Interviewer: The target is a putative pterin-4-alpha-carbinolamine dehydratase, and the site spans a helical face and a neighbouring strand.

Its sequence is: MTPLSQKEVESHLESLEGWSYNEDAIHTTLEFNDFKDAFSAMTRIAFEAEAQQHHPNWFNVYNTLEISLSTHDAGGVTEKDFKMAKTIESIVSEN

The starting 63-residue minibinder is: GEELSETYDPDTDTHTIHATYEDDDGDLHEIVMILDYDEDTEVYVGPMRLDGNIVAQARQRFR

Predicted starting complex, target first:
Amino acid sequence: MTPLSQKEVESHLESLEGWSYNEDAIHTTLEFNDFKDAFSAMTRIAFEAEAQQHHPNWFNVYNTLEISLSTHDAGGVTEKDFKMAKTIESIVSEN
Amino acid sequence: GEELSETYDPDTDTHTIHATYEDDDGDLHEIVMILDYDEDTEVYVGPMRLDGNIVAQARQRFR
Repeated sequence: MTPLSQKEVESHLESLEGWSYNEDAIHTTLEFNDFKDAFSAMTRIAFEAEAQQHHPNWFNVYNTLEISLSTHDAGGVTEKDFKMAKTIESIVSEN
Repeated sequence: GEELSETYDPDTDTHTIHATYEDDDGDLHEIVMILDYDEDTEVYVGPMRLDGNIVAQARQRFR
């Protein structure tokens, strides 16, 4: 599997809000009201990660969740990362 | 919905976050994160597991 080029990544990013591309990964930072809301979002994302067989990396500090997506086998960002990113946006926007 | 607990083992410098989640079918699922301190990055790191399956790589700060 070959990673998307910089131009291809930038094109996919046009359909997302709040995601950036660097270090061969796409990233977002989400803020919730408290840790329970952040953890609830992490739980829902975990179910999708299992369903898609594509697992995020994240960094949680209290109500803040930083998510990074990349495809290890490809050495970069692929369509799988963008599918997961769109799923994540759907999960967190359902308020 | 979710029941959540956090424990800390000072002998190993490990945080364990444990939760249960009931899905729409009424089935209970177990979420476990066992997070060990990583001196290089100065945060706690480890996988999140859903019913034993790794579903995310987590990094966490507790203070």

How do they meet?

Designer: All structures and binding effects here are computed, not measured. The binder's fifth strand pairs with the target backbone at P56, W58 and N60, while its other strands cover target helix residues including F39, T43 and F47.

Interviewer: What is the net effect of the binder mutation M33Y?

Designer: A large predicted loss. Methionine in the third strand rests against target F39, whereas the mutant has no reliable placement. A rigid, bulky tyrosine may not fit there.

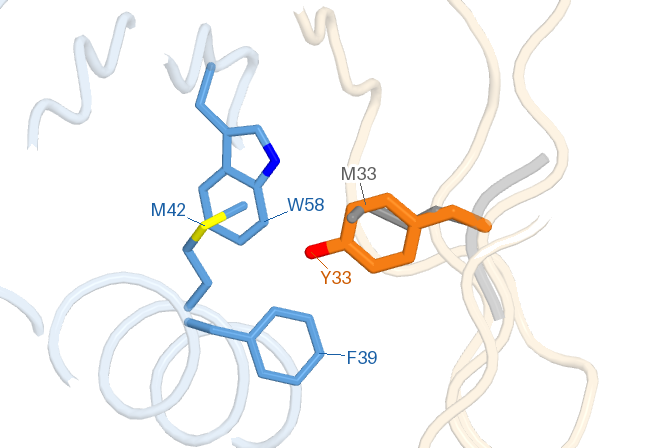
M33Y beside target F39, M42 and W58, with the old side chain gray, the new one orange and target residues blue. These views use one predicted model apiece and draw its polar contacts as dashes; the text counts only contacts that most of the models share.

Interviewer: Would dropping A58S mean missing a better binder?

Designer: Yes, it is predicted to bind better and becomes the running best. This fifth-strand alanine only grazes target W58. Serine adds a hydrogen bond to it with little extra bulk, which probably explains the gain.

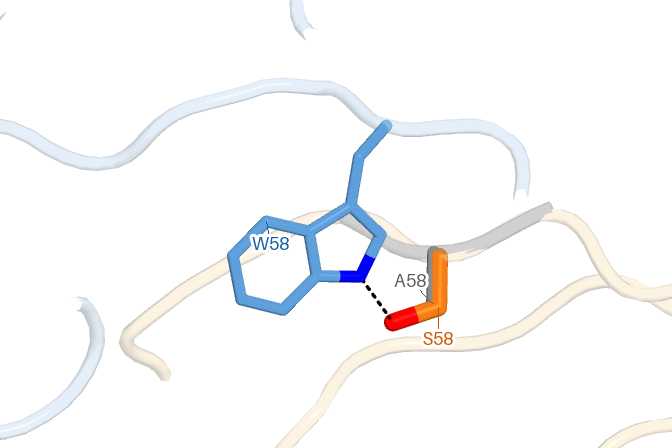
A58S beside target W58.

Interviewer: True or false: S58N costs some binding.

Designer: True, by prediction, so serine stays. Asparagine also hydrogen-bonds to target W58 and presses against it too, but its larger amide may fit less comfortably.

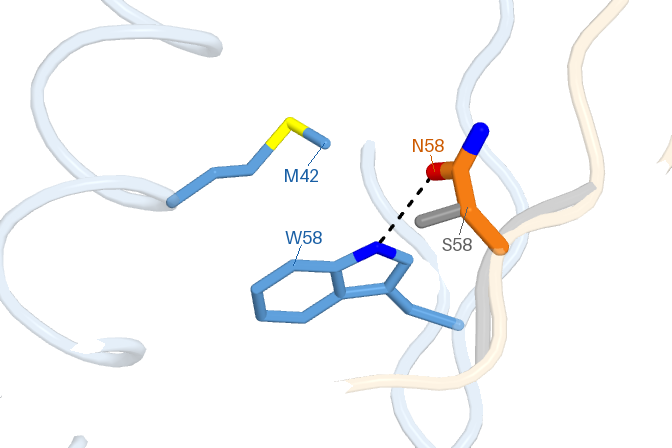
S58N beside target M42 and W58.

Interviewer: Does Y21V with R63Q undermine the running best?

Designer: No, the pair improves modelled binding and is carried forward. In the second strand, valine keeps tyrosine's contacts with target T43 and F47, while the terminal glutamine gives up a faint touch on target Y62. Binder D23 now reaches target F47, and binder I31 leaves target T43. Neither mutation can be credited alone.

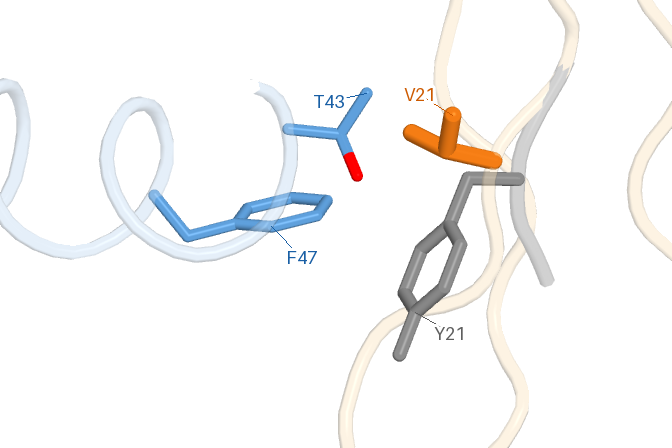
Y21V beside target T43 and F47.

Interviewer: Does V55P reduce the binder's hold?

Designer: Yes, the predicted hold falls sharply. Valine sits against target A46 and E50, and with proline no dependable bound arrangement emerges. Proline lacks a backbone NH and probably distorts the fifth strand.

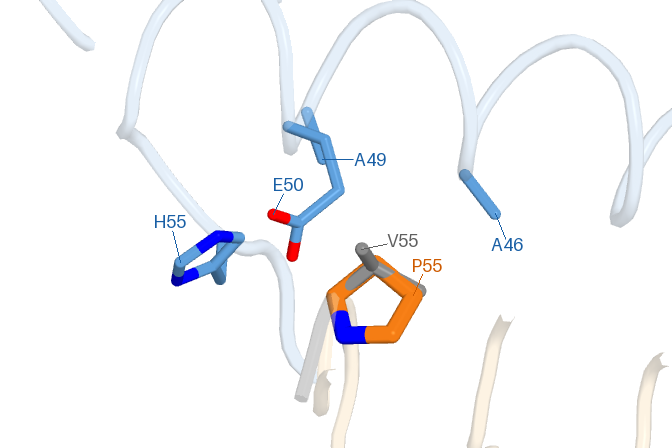
V55P beside target A46, A49, E50 and H55.

Interviewer: On balance, what does Q57D do?

Designer: It has no clear net effect on predicted binding, so glutamine stays. Both residues pair with the backbone of target P56 and W58 and touch target N57. Aspartate adds a hydrogen bond to target H55, but binder I54 loses its own bond there and binder L4 leaves target F35, so the changes may cancel.

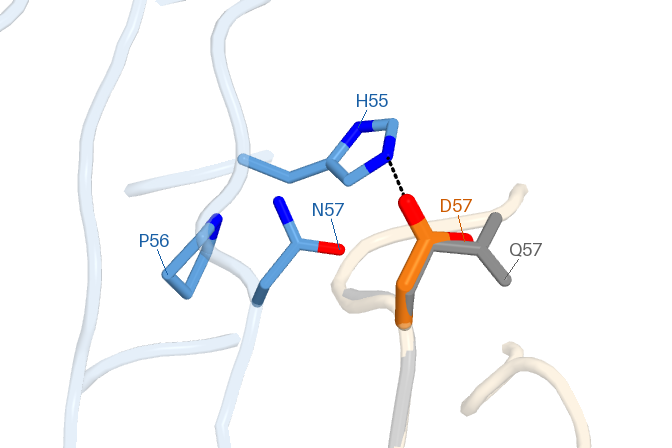
Q57D beside target H55, P56 and N57.

Interviewer: If I leave out R61F, do I miss a better binder?

Designer: No, it is expected to bind about the same, and arginine remains. Phenylalanine trades target F59 for Y62 while keeping contact with target V61 and the backbone bond to target N60. That bond may matter more than the side chain.

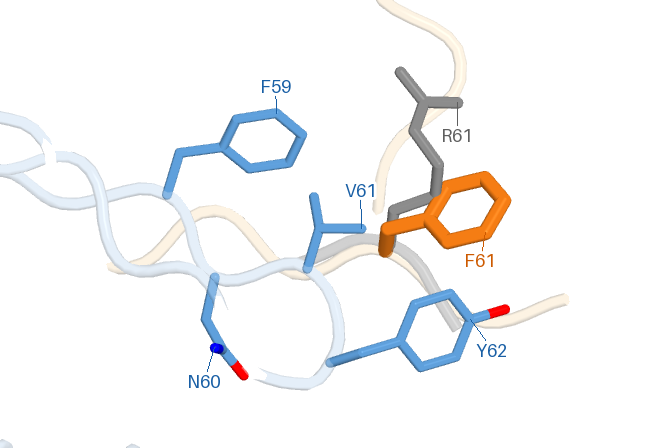
R61F beside target F59, N60, V61 and Y62.

Interviewer: True or false: V55I sacrifices binding.

Designer: True, computed binding declines. Isoleucine still meets target A46 and E50, but binder Q57 loses its packing against target N57. The extra methyl group may nudge the pairing strand aside.

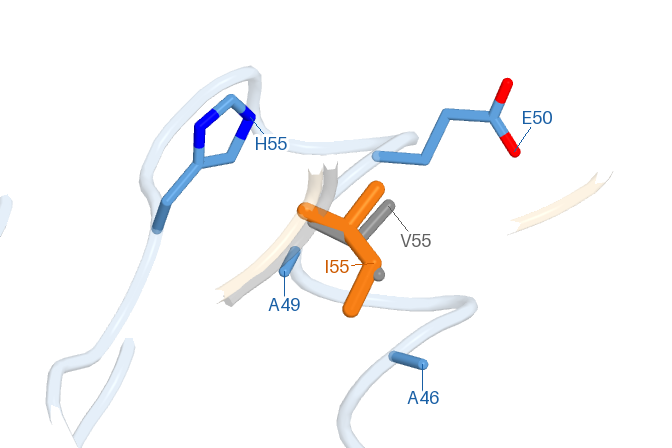
V55I beside target A46, A49, E50 and H55.

Interviewer: Does A56T undercut what the running best does well?

Designer: Yes, severely in the prediction. Alanine nestles against target P56 and W58. Threonine hydrogen-bonds to the backbone of target P56, but two backbone bonds disappear: binder I54 to target H55, and binder Q57 to target P56. The new bond seems to come at the expense of strand pairing.

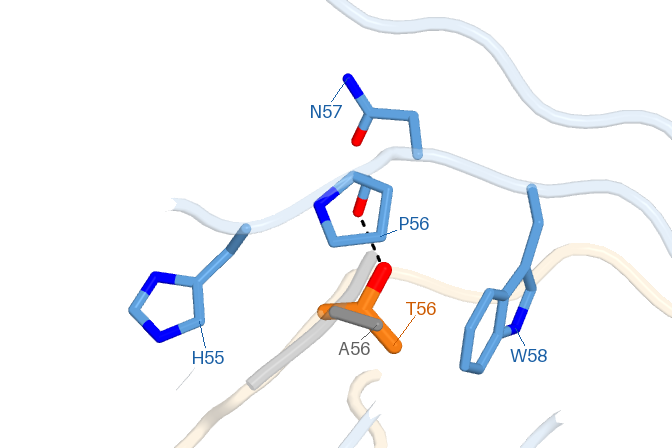
A56T beside target H55, P56, N57 and W58.

Interviewer: Do A19I and M48R together loosen the hold?

Designer: Yes, the modelled hold is far weaker, with no trustworthy placement. Binder A19, in the second strand, normally touches target F39, and binder M48, in the fourth, touches target M42 and W58. Added bulk or a buried charge could each spoil this hydrophobic patch.

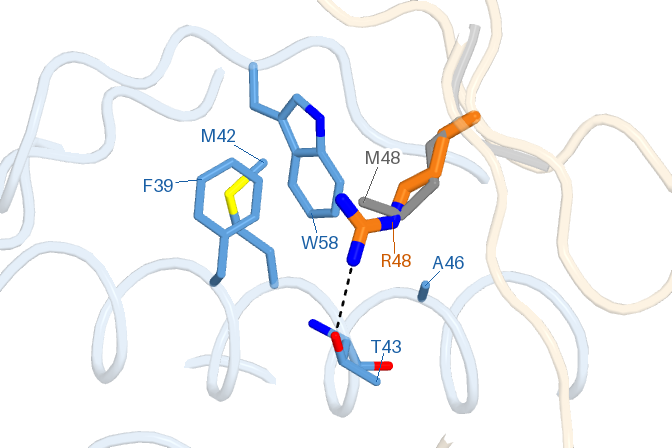
M48R beside target F39, M42, T43, A46 and W58.

Interviewer: What is the net result of D23N with R59G?

Designer: A predicted loss. Asparagine keeps the contact with target F47. Glycine keeps the backbone bonds to target W58 and N60 but has no side chain to lay on target F59. That, or a floppier strand, may be responsible, though neither mutation is isolated.

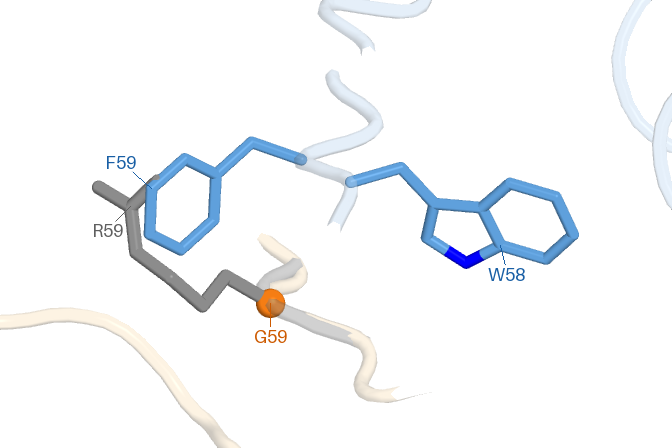
R59G beside target W58 and F59.

Interviewer: Would skipping L50V mean overlooking a better binder?

Designer: No, predicted binding drops steeply. This fourth-strand leucine spans target F47 and E50, while valine reaches only F47, suggesting that length matters.

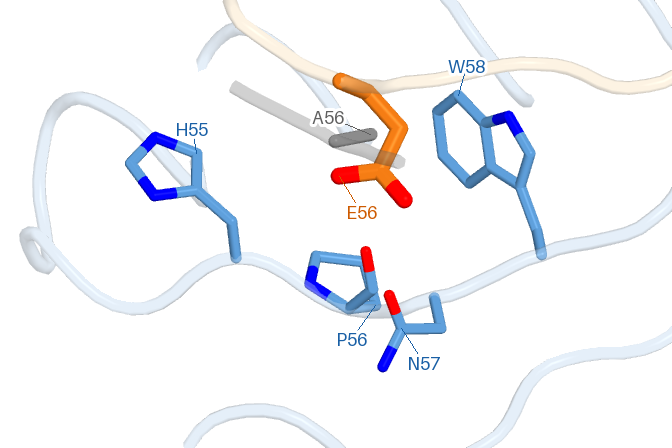
A56E beside target H55, P56, N57 and W58.

Interviewer: And would dropping A56E, which comes just before L50V in the series, mean missing a better binder?

Designer: No, expected binding is far worse. The mutant has no credible bound position. A long, charged glutamate probably cannot occupy alanine's small space against target P56 and W58. Neither this mutation nor L50V is carried forward.

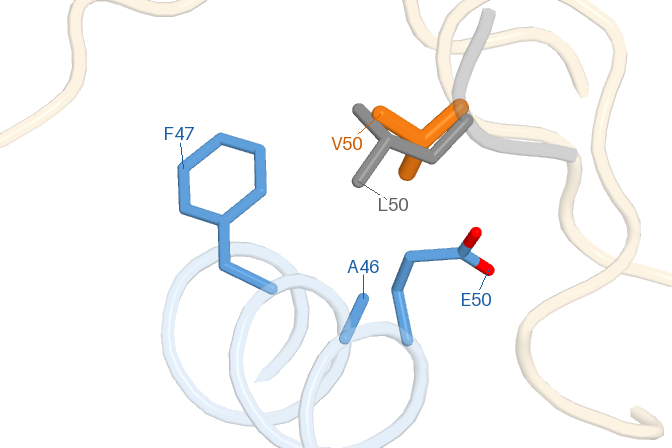
L50V beside target A46, F47 and E50.

Interviewer: Does A56V undermine the running best?

Designer: Yes, the computed loss is large. Valine still touches target P56 and W58, but binder M33 leaves target F39 and binder Q57 leaves target N57, despite gains elsewhere. Together with threonine and glutamate, this points to a size limit regardless of polarity.

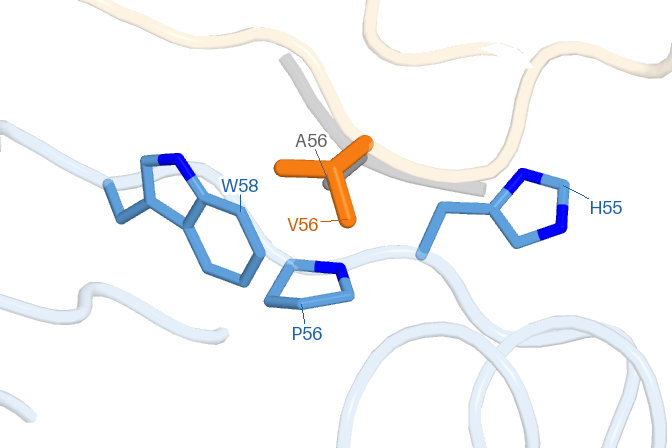
A56V beside target H55, P56 and W58.

Interviewer: Does L50R weaken the binder's grip?

Designer: Yes, the predicted grip is reduced. Arginine still touches target F47 and forms a salt bridge with target E50, but binder V21, D23 and H29 all lose contact with that phenylalanine. The charge pair apparently cannot repay the lost packing.

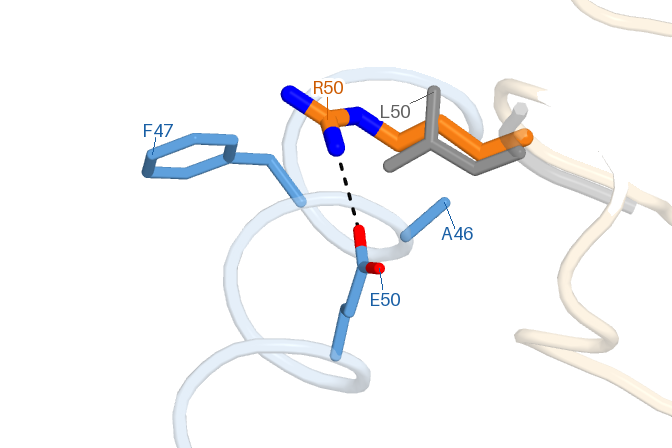
L50R beside target A46, F47 and E50.

Interviewer: What is the overall effect of V55L with Q60H?

Designer: A large predicted loss. Binder V55 normally meets target A46 and E50, and binder Q60 hydrogen-bonds to target N60, but this mutant cannot be placed with confidence. The earlier losses at binder position 55 make leucine a suspect without clearing histidine.

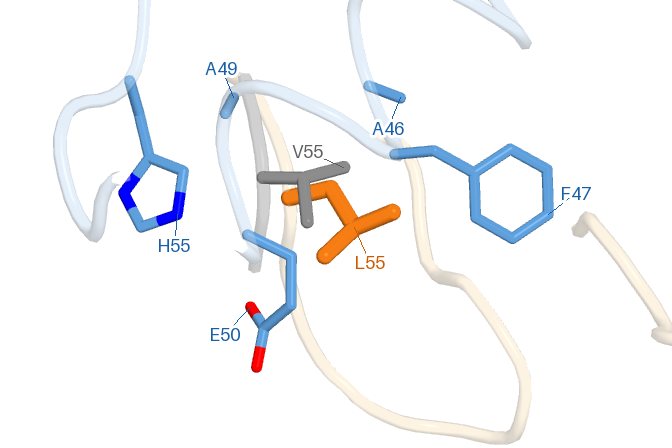
V55L beside target A46, F47, A49, E50 and H55.

Interviewer: If I set Q60M aside, am I missing a better binder?

Designer: Yes, modelled binding improves, and it becomes the running best. Methionine gives up the hydrogen bond to target N60 but still lies against it and also reaches target F35. Meanwhile, binder M48 takes over from binder M33 on target F39. A flexible, nonpolar side chain plausibly suits this aromatic edge.

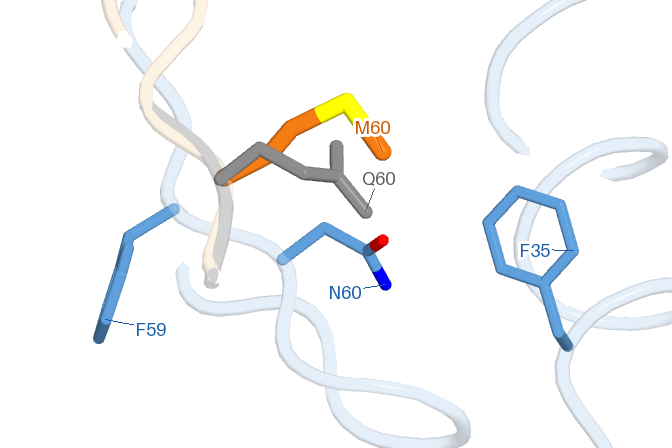
Q60M beside target F35, F59 and N60.

Interviewer: True or false: V21Y with Q63R costs binding.

Designer: True, restoring these starting residues lowers predicted binding. Tyrosine touches target T43 and F47 as valine does, and arginine brushes target Y62. Binder I31 regains target T43, but binder D23 loses target F47. This supports the earlier pair without separating its members.

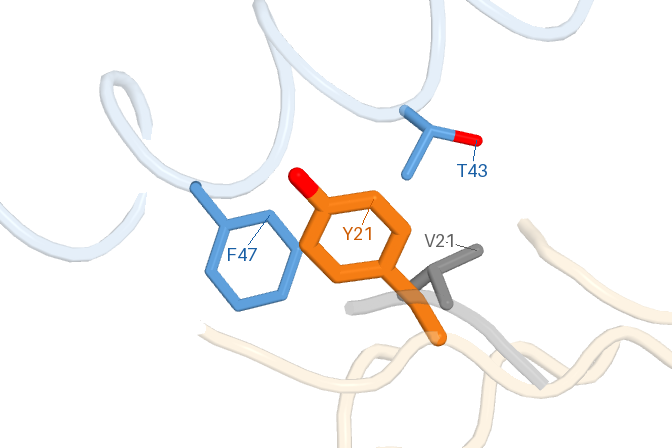
V21Y beside target T43 and F47.

Interviewer: Which design is best overall?

Designer: The one carrying Y21V, A58S, Q60M and R63Q. It is predicted to bind far better than the start, with a confidently modelled interface.

Its sequence is: GEELSETYDPDTDTHTIHATVEDDDGDLHEIVMILDYDEDTEVYVGPMRLDGNIVAQSRMRFQ

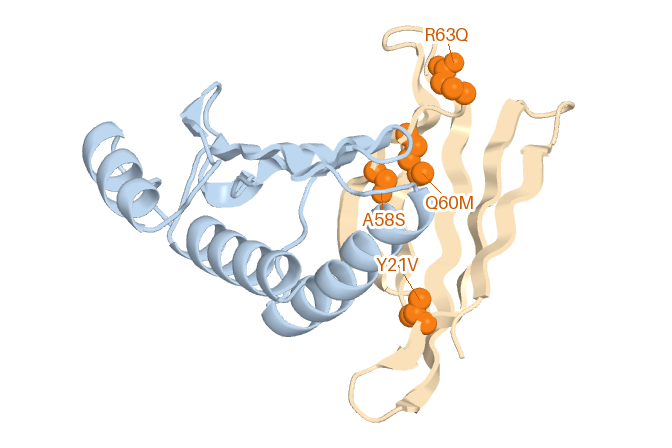
The final complex, with the target pale blue, the binder pale orange and side chains that differ from the start as orange spheres.

Interviewer: What does this target want from a binder?

Designer: The predictions favor an undisturbed fifth strand, with binder positions 57, 59 and 61 pairing with the backbone of target P56, W58 and N60. Along that strand they favor valine at 55, tiny alanine at 56, a small hydrogen-bonding serine at 58 and methionine at 60, while 57 and 61 tolerate some change.

Against the helix, they favor nonpolar cover: binder L4, I17, A19 and M48 on target F39, and binder V21 and L50 on target F47, flanked by binder D23 and H29. They argue against tyrosine at binder position 33, proline or extra bulk at 55, anything larger at 56, a shorter side chain at 50, and new polar bonds that displace packing or strand pairing.